# Stepwise substitutions in a nanobody against a ferredoxin domain-containing protein

The target is a (2Fe-2S) ferredoxin domain-containing protein from Bacillales.

Target sequence: MDLEGRSDHFLMCHGKSCTRKGAEAVTNVIRETLAERDPAKTVHTTKTWCNGQCKHGPIVILYPKGTWYRSLTPILAKQLVLATLQQQPFFNHRFYRYTKGRFQKENDPKEG

Starting nanobody, with both chains numbered sequentially from 1: QVQLQESGGGLVQPGGSLRLSCAASGSTSSILNIGWYRQAPGKQREQVATIDSDGNTYYADSVKGRFTISRDNAKNTVYLQMNSLKPEDTAVYYCNAVYAVGKYYDSESWGQGTQVTVSS

Predicted complex (target, then binder):
């Protein structure tokens, strides 16, 4: 695998809490959608351990942009992949963005 | 399953306003997110605004401050108030809902689309 040909990287949490909340179904849809729609293999995926946000799982992080998505479902994850391949932002369940050298919460919801 | 019906599109001059409606029916209590995409001729479909089941709202940067998404739970209807319309807002606007099917799975529904045209 050669990273020079990659533009995006999904880091998909498979910590215990994210797995219990359905991380495997989310991962399967991300990888299946990429297999179908990314023949040039421009997007990489990696399963990771806990990232400290497990109460909001399943968590997926879009690297190198630094965008964090919470509470993903298979359809939301598919929408995220399709938007990423089109080089468009995706808003559903986005909860952190990385801008100007820092992470910022997308919305400051009182309850998650 | 959830079914969606859009209305409220039309022709308007630059600077004008329109309000789109998306009436949801069926298993509406299962909706996780509902909102709007748009597609202009020759362009890819893009997300415009969405509201989740907790009431959090999200907007494309190109529409922030001009568009407002809101929900009337009694009518199972989501609205997009579009103010200060620009020719660049011309597109077919589609309602999209993502809704739960069991514990870990979901599905999605699309409306038929409603045309918005902003021209002088």

Every structure, contact and change in binding described here comes from a structure prediction model; none has been measured in the laboratory.

## Step 1: V98M

The starting design is the first parent. Its Val98, in the CDR3 loop, packs against Ile75 and Leu76 on a target helix. V98M keeps the side chain hydrophobic but makes it longer and more flexible.

The substitution is predicted to impair binding severely, and the parent is retained. The model no longer places the binder with confidence, so no new contacts can be described. A likely reason is size: the space beside Ile75 and Leu76 may suit a compact side chain better than a long one.

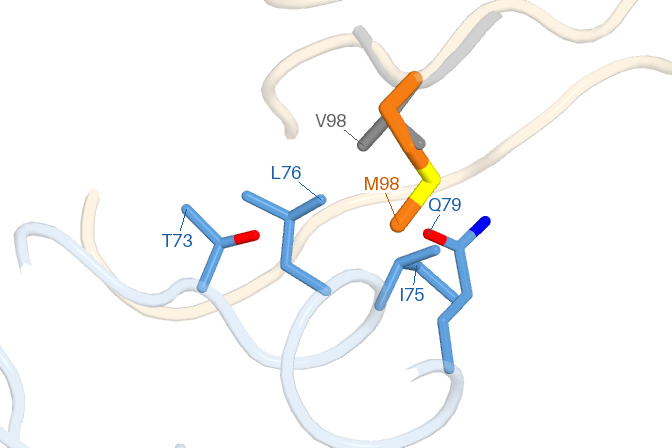
Close-up of V98M laid onto the parent's pose, with the old side chain in gray, the new one in orange and target residues Thr73, Ile75, Leu76 and Gln79 in blue. In every panel, a dashed line is a polar contact in that particular model; only those that persist from model to model count as bonds in the text.

## Step 2: D106S

Asp106, also in CDR3, hydrogen-bonds to target Thr73, and its side chain bonds to the backbone of Ile75. It also packs on Thr73, Pro74 and Ile75. D106S substitutes a smaller, uncharged polar residue.

Predicted affinity is far lower, so Asp106 stays in the parent. Once again the modelled complex has no dependable arrangement. Serine can still hydrogen-bond, but it is shorter and lacks the negative charge, and probably cannot replace what aspartate does here.

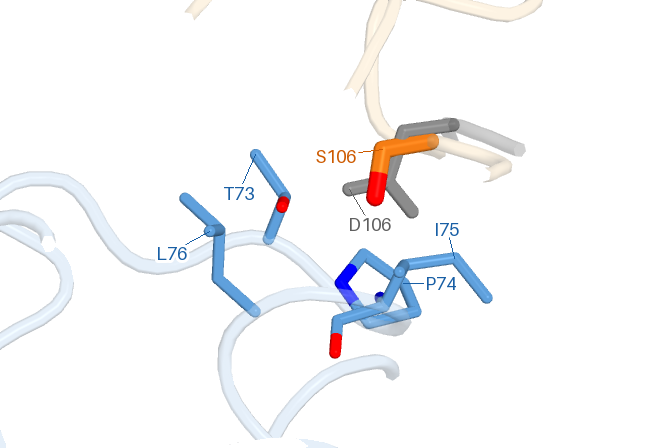
Close-up of D106S laid onto the parent's pose, with target residues Thr73, Pro74, Ile75 and Leu76.

## Step 3: N33T, Y105G and D106S

Three substitutions are made together. Asn33, in CDR1, packs on target Asn92 and hydrogen-bonds to His93. Tyr105 packs on Pro74, and Asp106 makes the Thr73 and Ile75 contacts described above. N33T changes one polar side chain for another, Y105G removes an aromatic ring, and D106S repeats the previous step.

The combination is predicted to be strongly deleterious and is not carried forward. The binding pose is lost. D106S alone had already produced a loss of this kind, so it could account for the result; the effects of N33T and Y105G cannot be separated.

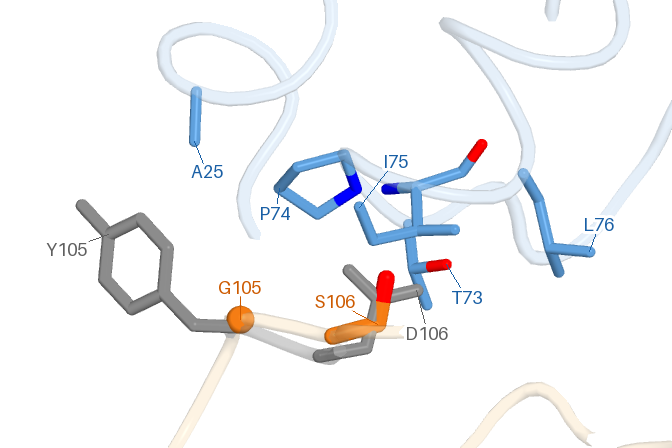
Close-up of D106S and Y105G laid onto the parent's pose, with target residues Ala25, Thr73, Pro74, Ile75 and Leu76.

## Step 4: T57A, D106I and E108N

In the parent, the backbone of Thr57, in CDR2, hydrogen-bonds to target Asn107. In CDR3, Asp106 holds Thr73 and Ile75, while Glu108 packs on Ile75 and hydrogen-bonds to Gln79. T57A trims a side chain, D106I replaces a charge with a hydrophobic group, and E108N gives a shorter, neutral polar residue.

Together they are predicted to weaken binding greatly, and the parent is unchanged. The model finds no reliable placement. Two polar CDR3 anchors are altered at once, which may be the cause, but this step cannot apportion the loss.

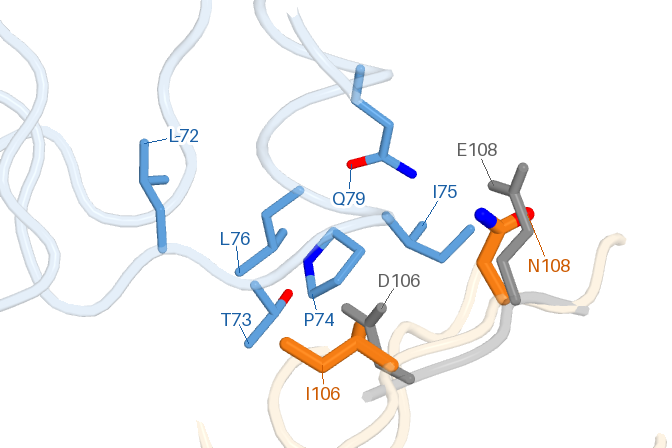
Close-up of D106I and E108N laid onto the parent's pose, with target residues Leu72, Thr73, Pro74, Ile75, Leu76 and Gln79.

## Step 5: Y59F

Tyr59 lies in CDR2 at the margin of the interface, with only slight contact with target Phe91. Y59F removes the hydroxyl group and keeps the ring.

The substitution is predicted to be neutral, and the parent is kept. Phe59 still grazes Phe91 and now comes lightly against Arg94 as well. The tyrosine hydroxyl had no recorded contact with the target, which probably explains why losing it matters so little.

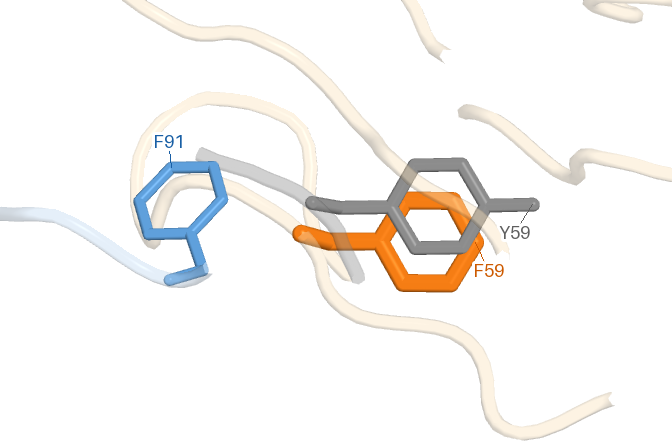
Close-up of Y59F beside target residue Phe91.

## Step 6: N56R, G102S and D106S

Asn56, in CDR2, lightly touches target Arg70 and Asn107. Gly102, in CDR3, has no lasting contact with the target, whereas Asp106 is bonded to Thr73 and Ile75. N56R introduces a long positive side chain, G102S adds a small polar one, and D106S appears again.

This set is predicted to impair binding by a large margin, and none of it enters the parent. No trustworthy pose remains. D106S is again sufficient to explain the loss, so the step says little about N56R or G102S.

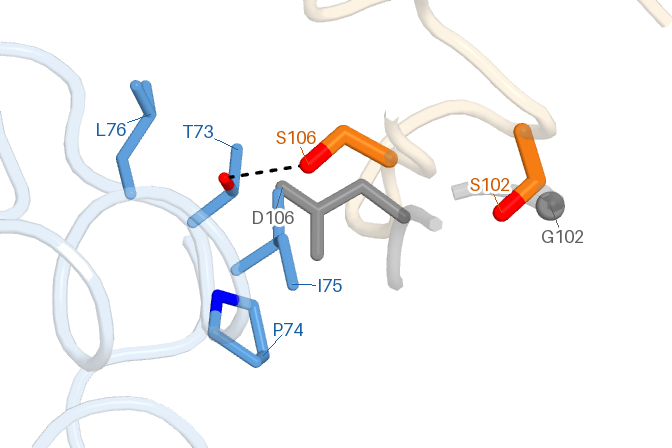
Close-up of D106S and G102S, with target residues Thr73, Pro74, Ile75 and Leu76.

## Step 7: N33Y, Y58W and Y104W

Asn33 contacts target Asn92 and His93. Tyr58, in CDR2, packs on Phe91, Glu106 and Asn107. Tyr104, in CDR3, packs on Lys21 and Gly22, and its side chain hydrogen-bonds to the backbone of Arg20. All three substitutions install large aromatic residues.

Predicted affinity falls sharply, and the parent stands. The complex can no longer be modelled with confidence. Added bulk at three contact points may be hard to accommodate, but no single substitution can be blamed.

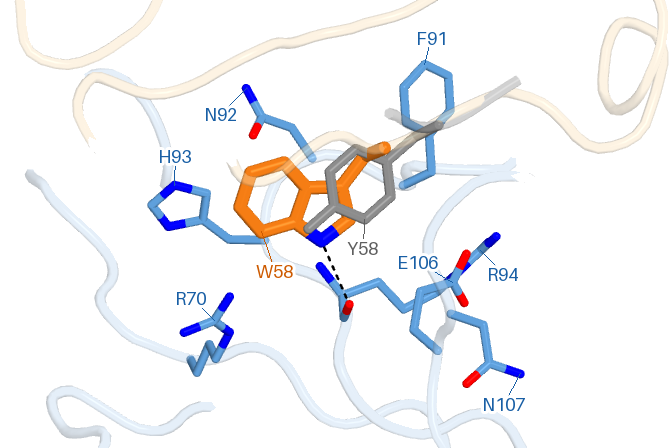
Close-up of Y58W, with target residues Arg70, Phe91, Asn92, His93, Arg94, Glu106 and Asn107.

## Step 8: Y105E

Tyr105 rests its side chain on target Pro74, at the start of the helix that CDR3 contacts. Y105E replaces the aromatic ring with a negatively charged, flexible chain.

The change is predicted to be highly deleterious, leaving the parent as it was. The predicted pose becomes unreliable. Glutamate is a poorer partner for a nonpolar proline than tyrosine is, which may contribute, although losing one packing contact does not fully explain so large an effect.

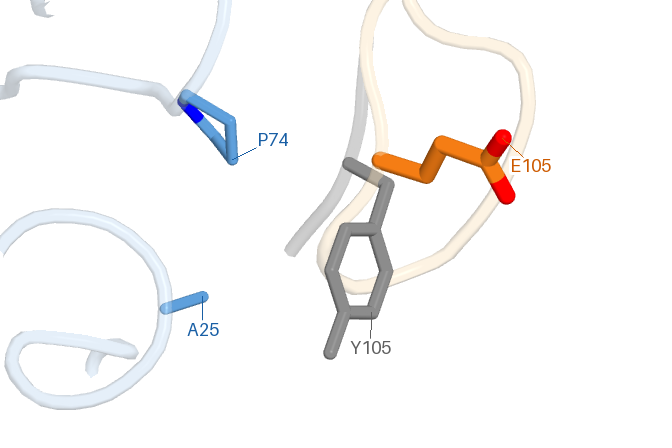
Close-up of Y105E laid onto the parent's pose, with target residues Ala25 and Pro74.

## Step 9: N33Y, D54F and S107N

Asn33 keeps its contacts with target Asn92 and His93. Asp54, in CDR2, only brushes Gly112, and Ser107, in CDR3, only brushes Ile75. N33Y and D54F bring in aromatic rings, and S107N lengthens a polar side chain.

The trio is predicted to weaken binding drastically and is set aside. No settled binding arrangement emerges. Asn33 has the most substantial contacts of the three, so its replacement is a plausible contributor, but nothing here isolates it.

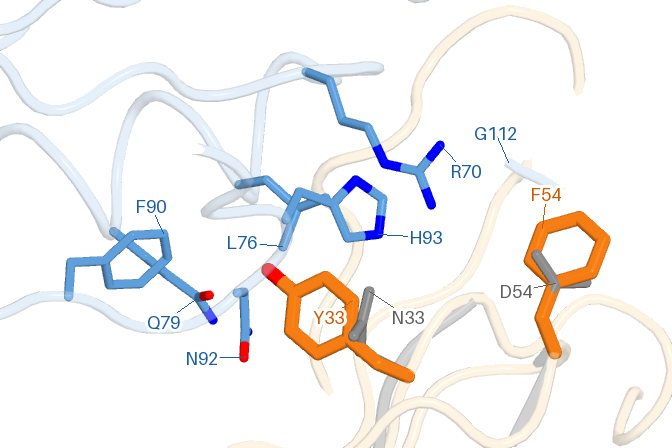
Close-up of N33Y and D54F laid onto the parent's pose, with target residues Arg70, Leu76, Gln79, Phe90, Asn92, His93 and Gly112.

## Step 10: Y104P

Tyr104 packs on target Lys21 and Gly22, and its side chain bonds to the backbone of Arg20. Y104P gives up the ring and the hydroxyl for a small, rigid residue.

This substitution is predicted to improve binding, and the design carrying Pro104 becomes the new parent. Pro104 packs on Gly22 and Ala25, while Asp106 loses its packing on Pro74 but keeps its other contacts. A compact nonpolar residue suits small neighbors such as glycine and alanine, and proline's rigidity might also steady the loop. The contact list alone, which shows a hydrogen bond lost, would not have foretold the gain.

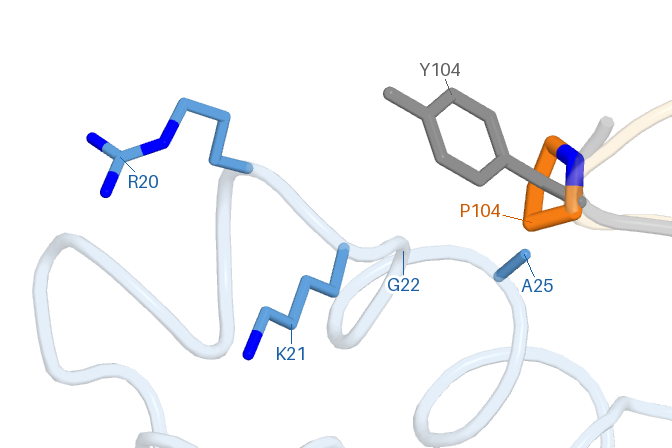
Close-up of Y104P, with target residues Arg20, Lys21, Gly22 and Ala25.

## Step 11: D106P

In the new parent, Asp106 still hydrogen-bonds to target Thr73 and, through its side chain, to the backbone of Ile75, and it packs on both residues. D106P puts a second proline nearby in CDR3.

Binding is predicted to be severely impaired, so Asp106 is kept. The confident pose disappears. Proline's side chain cannot hydrogen-bond, so the aspartate's polar contacts have no substitute.

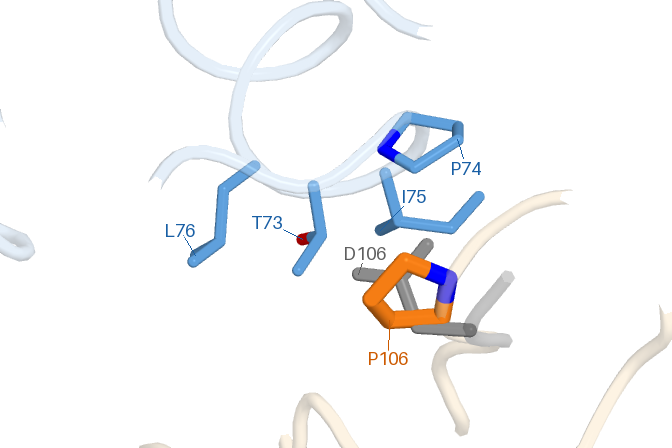
Close-up of D106P laid onto the parent's pose, with target residues Thr73, Pro74, Ile75 and Leu76.

## Step 12: N56R

In the current parent, Asn56 packs on target Asp108 and Pro109, in a loop near the target's C-terminal end. N56R, seen earlier only in a combination, is now tested alone.

It is predicted to strengthen binding, and Arg56 joins Pro104 in the parent. The arginine side chain hydrogen-bonds to the backbone of Glu106 and packs on Asn107, though it also lies near the like-charged Arg70. Its greater reach and positive charge probably suit this partly acidic loop well enough to outweigh that repulsion.

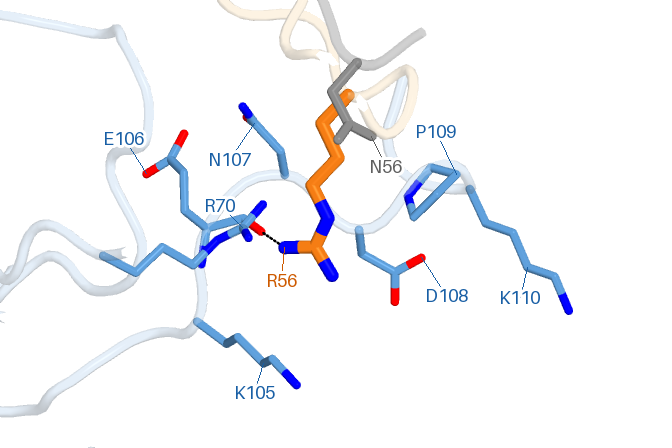
Close-up of N56R, with target residues Arg70, Lys105, Glu106, Asn107, Asp108, Pro109 and Lys110.

## Step 13: L32K

Leu32, in CDR1, makes only slight contact with target Thr73 and His93. L32K exchanges a hydrophobic side chain for a positively charged one.

Predicted affinity is lower, though not as drastically as in the pose-losing steps, and Leu32 is retained. Lys32 has no stable contact with the target. The charged chain apparently gains nothing in return for the lost touch, but such a minor contact explains the drop only in part.

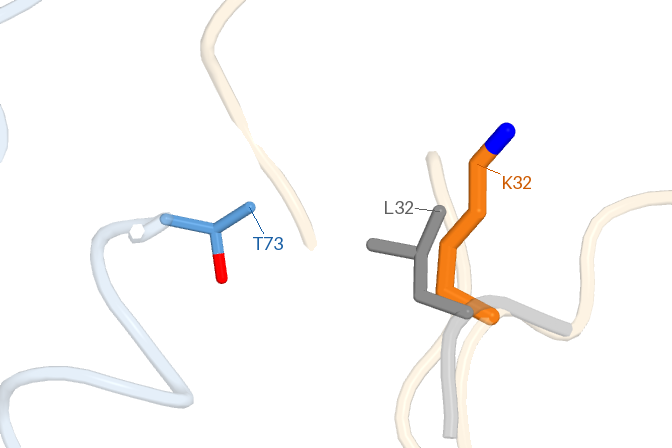
Close-up of L32K beside target residue Thr73.

## Step 14: T50S, T57I and Y58K

These three CDR2 substitutions are made together. Thr50 hydrogen-bonds to target Asn92, and the backbone of Thr57 bonds to Asn107. Tyr58 packs on Phe91, Arg94, Glu106 and Asn107, with a side-chain hydrogen bond to the backbone of Arg94.

The set is predicted to be beneficial, and all three enter the parent. Ser50 keeps the Asn92 bond. Ile57 packs on Pro109 and Glu111 and pairs backbone to backbone with Pro109; neighboring Gly55 does likewise with Glu111. Lys58 forms salt bridges with Glu106 and Asp108 and keeps the Arg94 backbone bond, despite the like charge nearby. Arg56 now sits near Lys110, also of like charge, and Ala60 loses its packing on Phe91. The new salt bridges offer a plausible reason for the gain, but the three contributions are not separated.

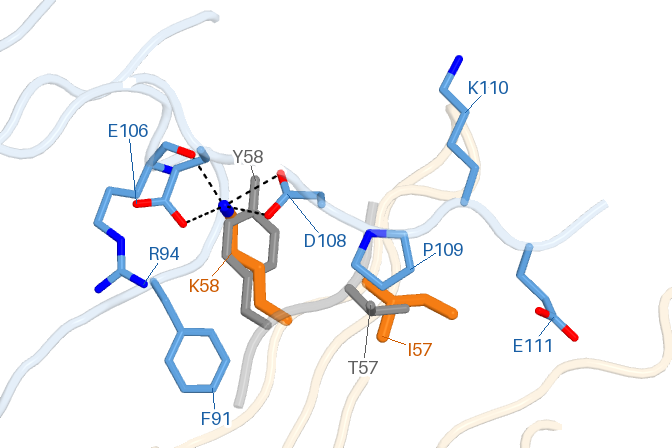
Close-up of Y58K and T57I, with target residues Phe91, Arg94, Glu106, Asp108, Pro109, Lys110 and Glu111.

## Step 15: D106I

Asp106 retains its bonds to target Thr73 and Ile75 in this parent. D106I, previously part of a combination, is now made alone.

It is predicted to be severely deleterious, and the parent keeps its aspartate. The binder shifts to a different pose, in which Ile106 packs on target Leu82 and Ala83. A hydrophobic side chain cannot make aspartate's hydrogen bonds, which may be why the original arrangement is abandoned.

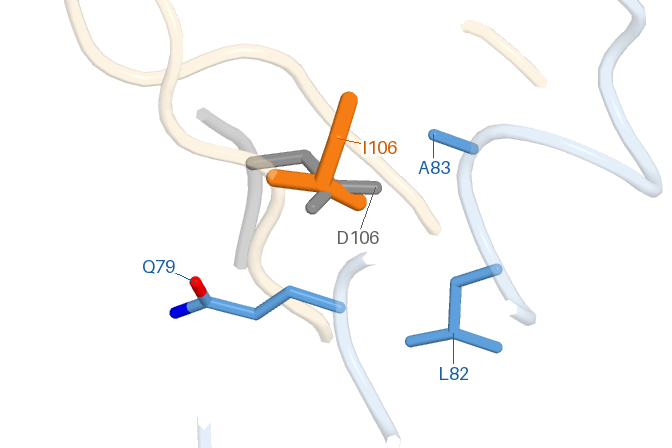
Close-up of D106I, with the old binder laid onto the new pose and target residues Gln79, Leu82 and Ala83.

## Step 16: E108W

Glu108 packs on target Ile75 and hydrogen-bonds to Gln79, one helical turn further along. E108W brings in a much larger aromatic side chain with no negative charge.

The model predicts a steep loss of binding, and Glu108 remains. No confident pose survives. Tryptophan's bulk may not fit where glutamate sits against the helix.

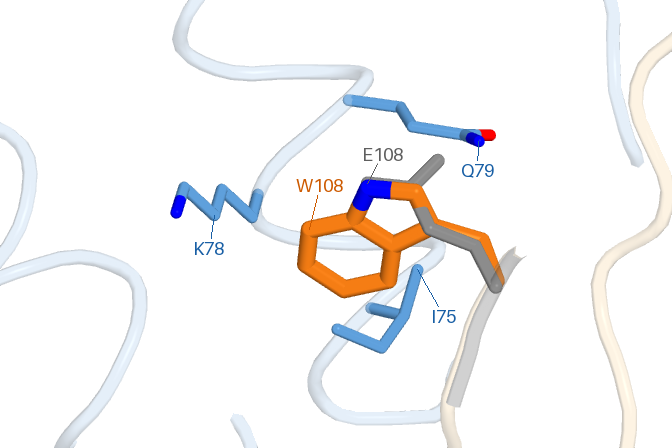
Close-up of E108W laid onto the parent's pose, with target residues Ile75, Lys78 and Gln79.

## Step 17: D106Q

The parent's Asp106 still engages target Thr73 and Ile75. D106Q keeps a polar side chain but makes it longer and neutral.

Predicted affinity drops profoundly, and the substitution is rejected. The pose again becomes uncertain. Since glutamine can hydrogen-bond, polarity alone seems insufficient; aspartate's short length, its charge or both may be needed.

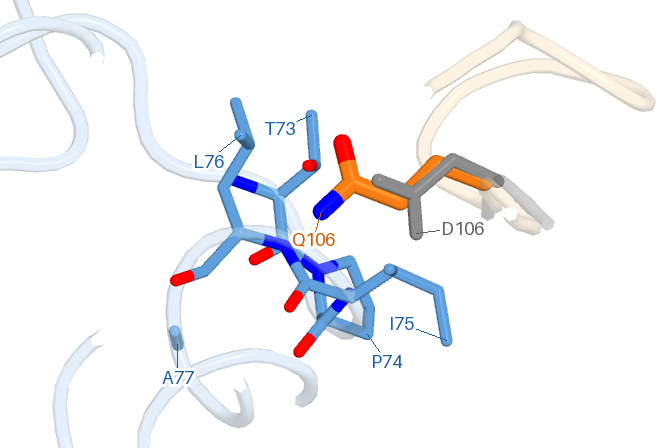
Close-up of D106Q laid onto the parent's pose, with target residues Thr73, Pro74, Ile75, Leu76 and Ala77.

## The resulting design

The best design overall is the parent from step 14, which carries T50S, N56R, T57I, Y58K and Y104P. It is predicted to bind far better than the starting design, with a confidently modelled interface.

Final sequence: QVQLQESGGGLVQPGGSLRLSCAASGSTSSILNIGWYRQAPGKQREQVASIDSDGRIKYADSVKGRFTISRDNAKNTVYLQMNSLKPEDTAVYYCNAVYAVGKPYDSESWGQGTQVTVSS

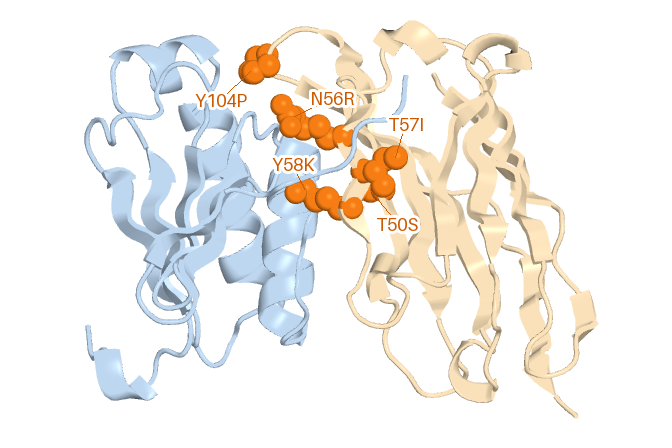
The whole final complex, with the target in pale blue, the binder in pale orange and the side chains that differ from the start as orange spheres.

## What this target wants from a binder

The predictions favor a CDR3 that meets the target helix around Ile75 with precise side chains. Position 106 is the clearest case: aspartate is favored, and serine, proline, isoleucine and glutamine are each predicted to be very harmful on their own. Compact, hydrophobic valine is favored over methionine at position 98, and glutamate over tryptophan at 108. At 105, tyrosine is favored over glutamate, although its packing on Pro74 is not among the final design's main contacts. At 104, near Gly22, small and rigid proline is preferred to tyrosine.

CDR2 faces a loop containing Glu106, Asp108 and Glu111, where positive charge appears useful. Arginine at 56 is supported by a step of its own. Lysine at 58 and isoleucine at 57 are supported only as a set with serine at 50, so their separate values remain open.

Positive charge is not welcome everywhere: at position 32, leucine is favored over lysine. Asparagine at 33 contacts Asn92 and is best kept for now, though its replacements were tried only in combinations. The predictions advise against adding bulk along the CDR3 contact surface or giving up Asp106 for any of the residues tried.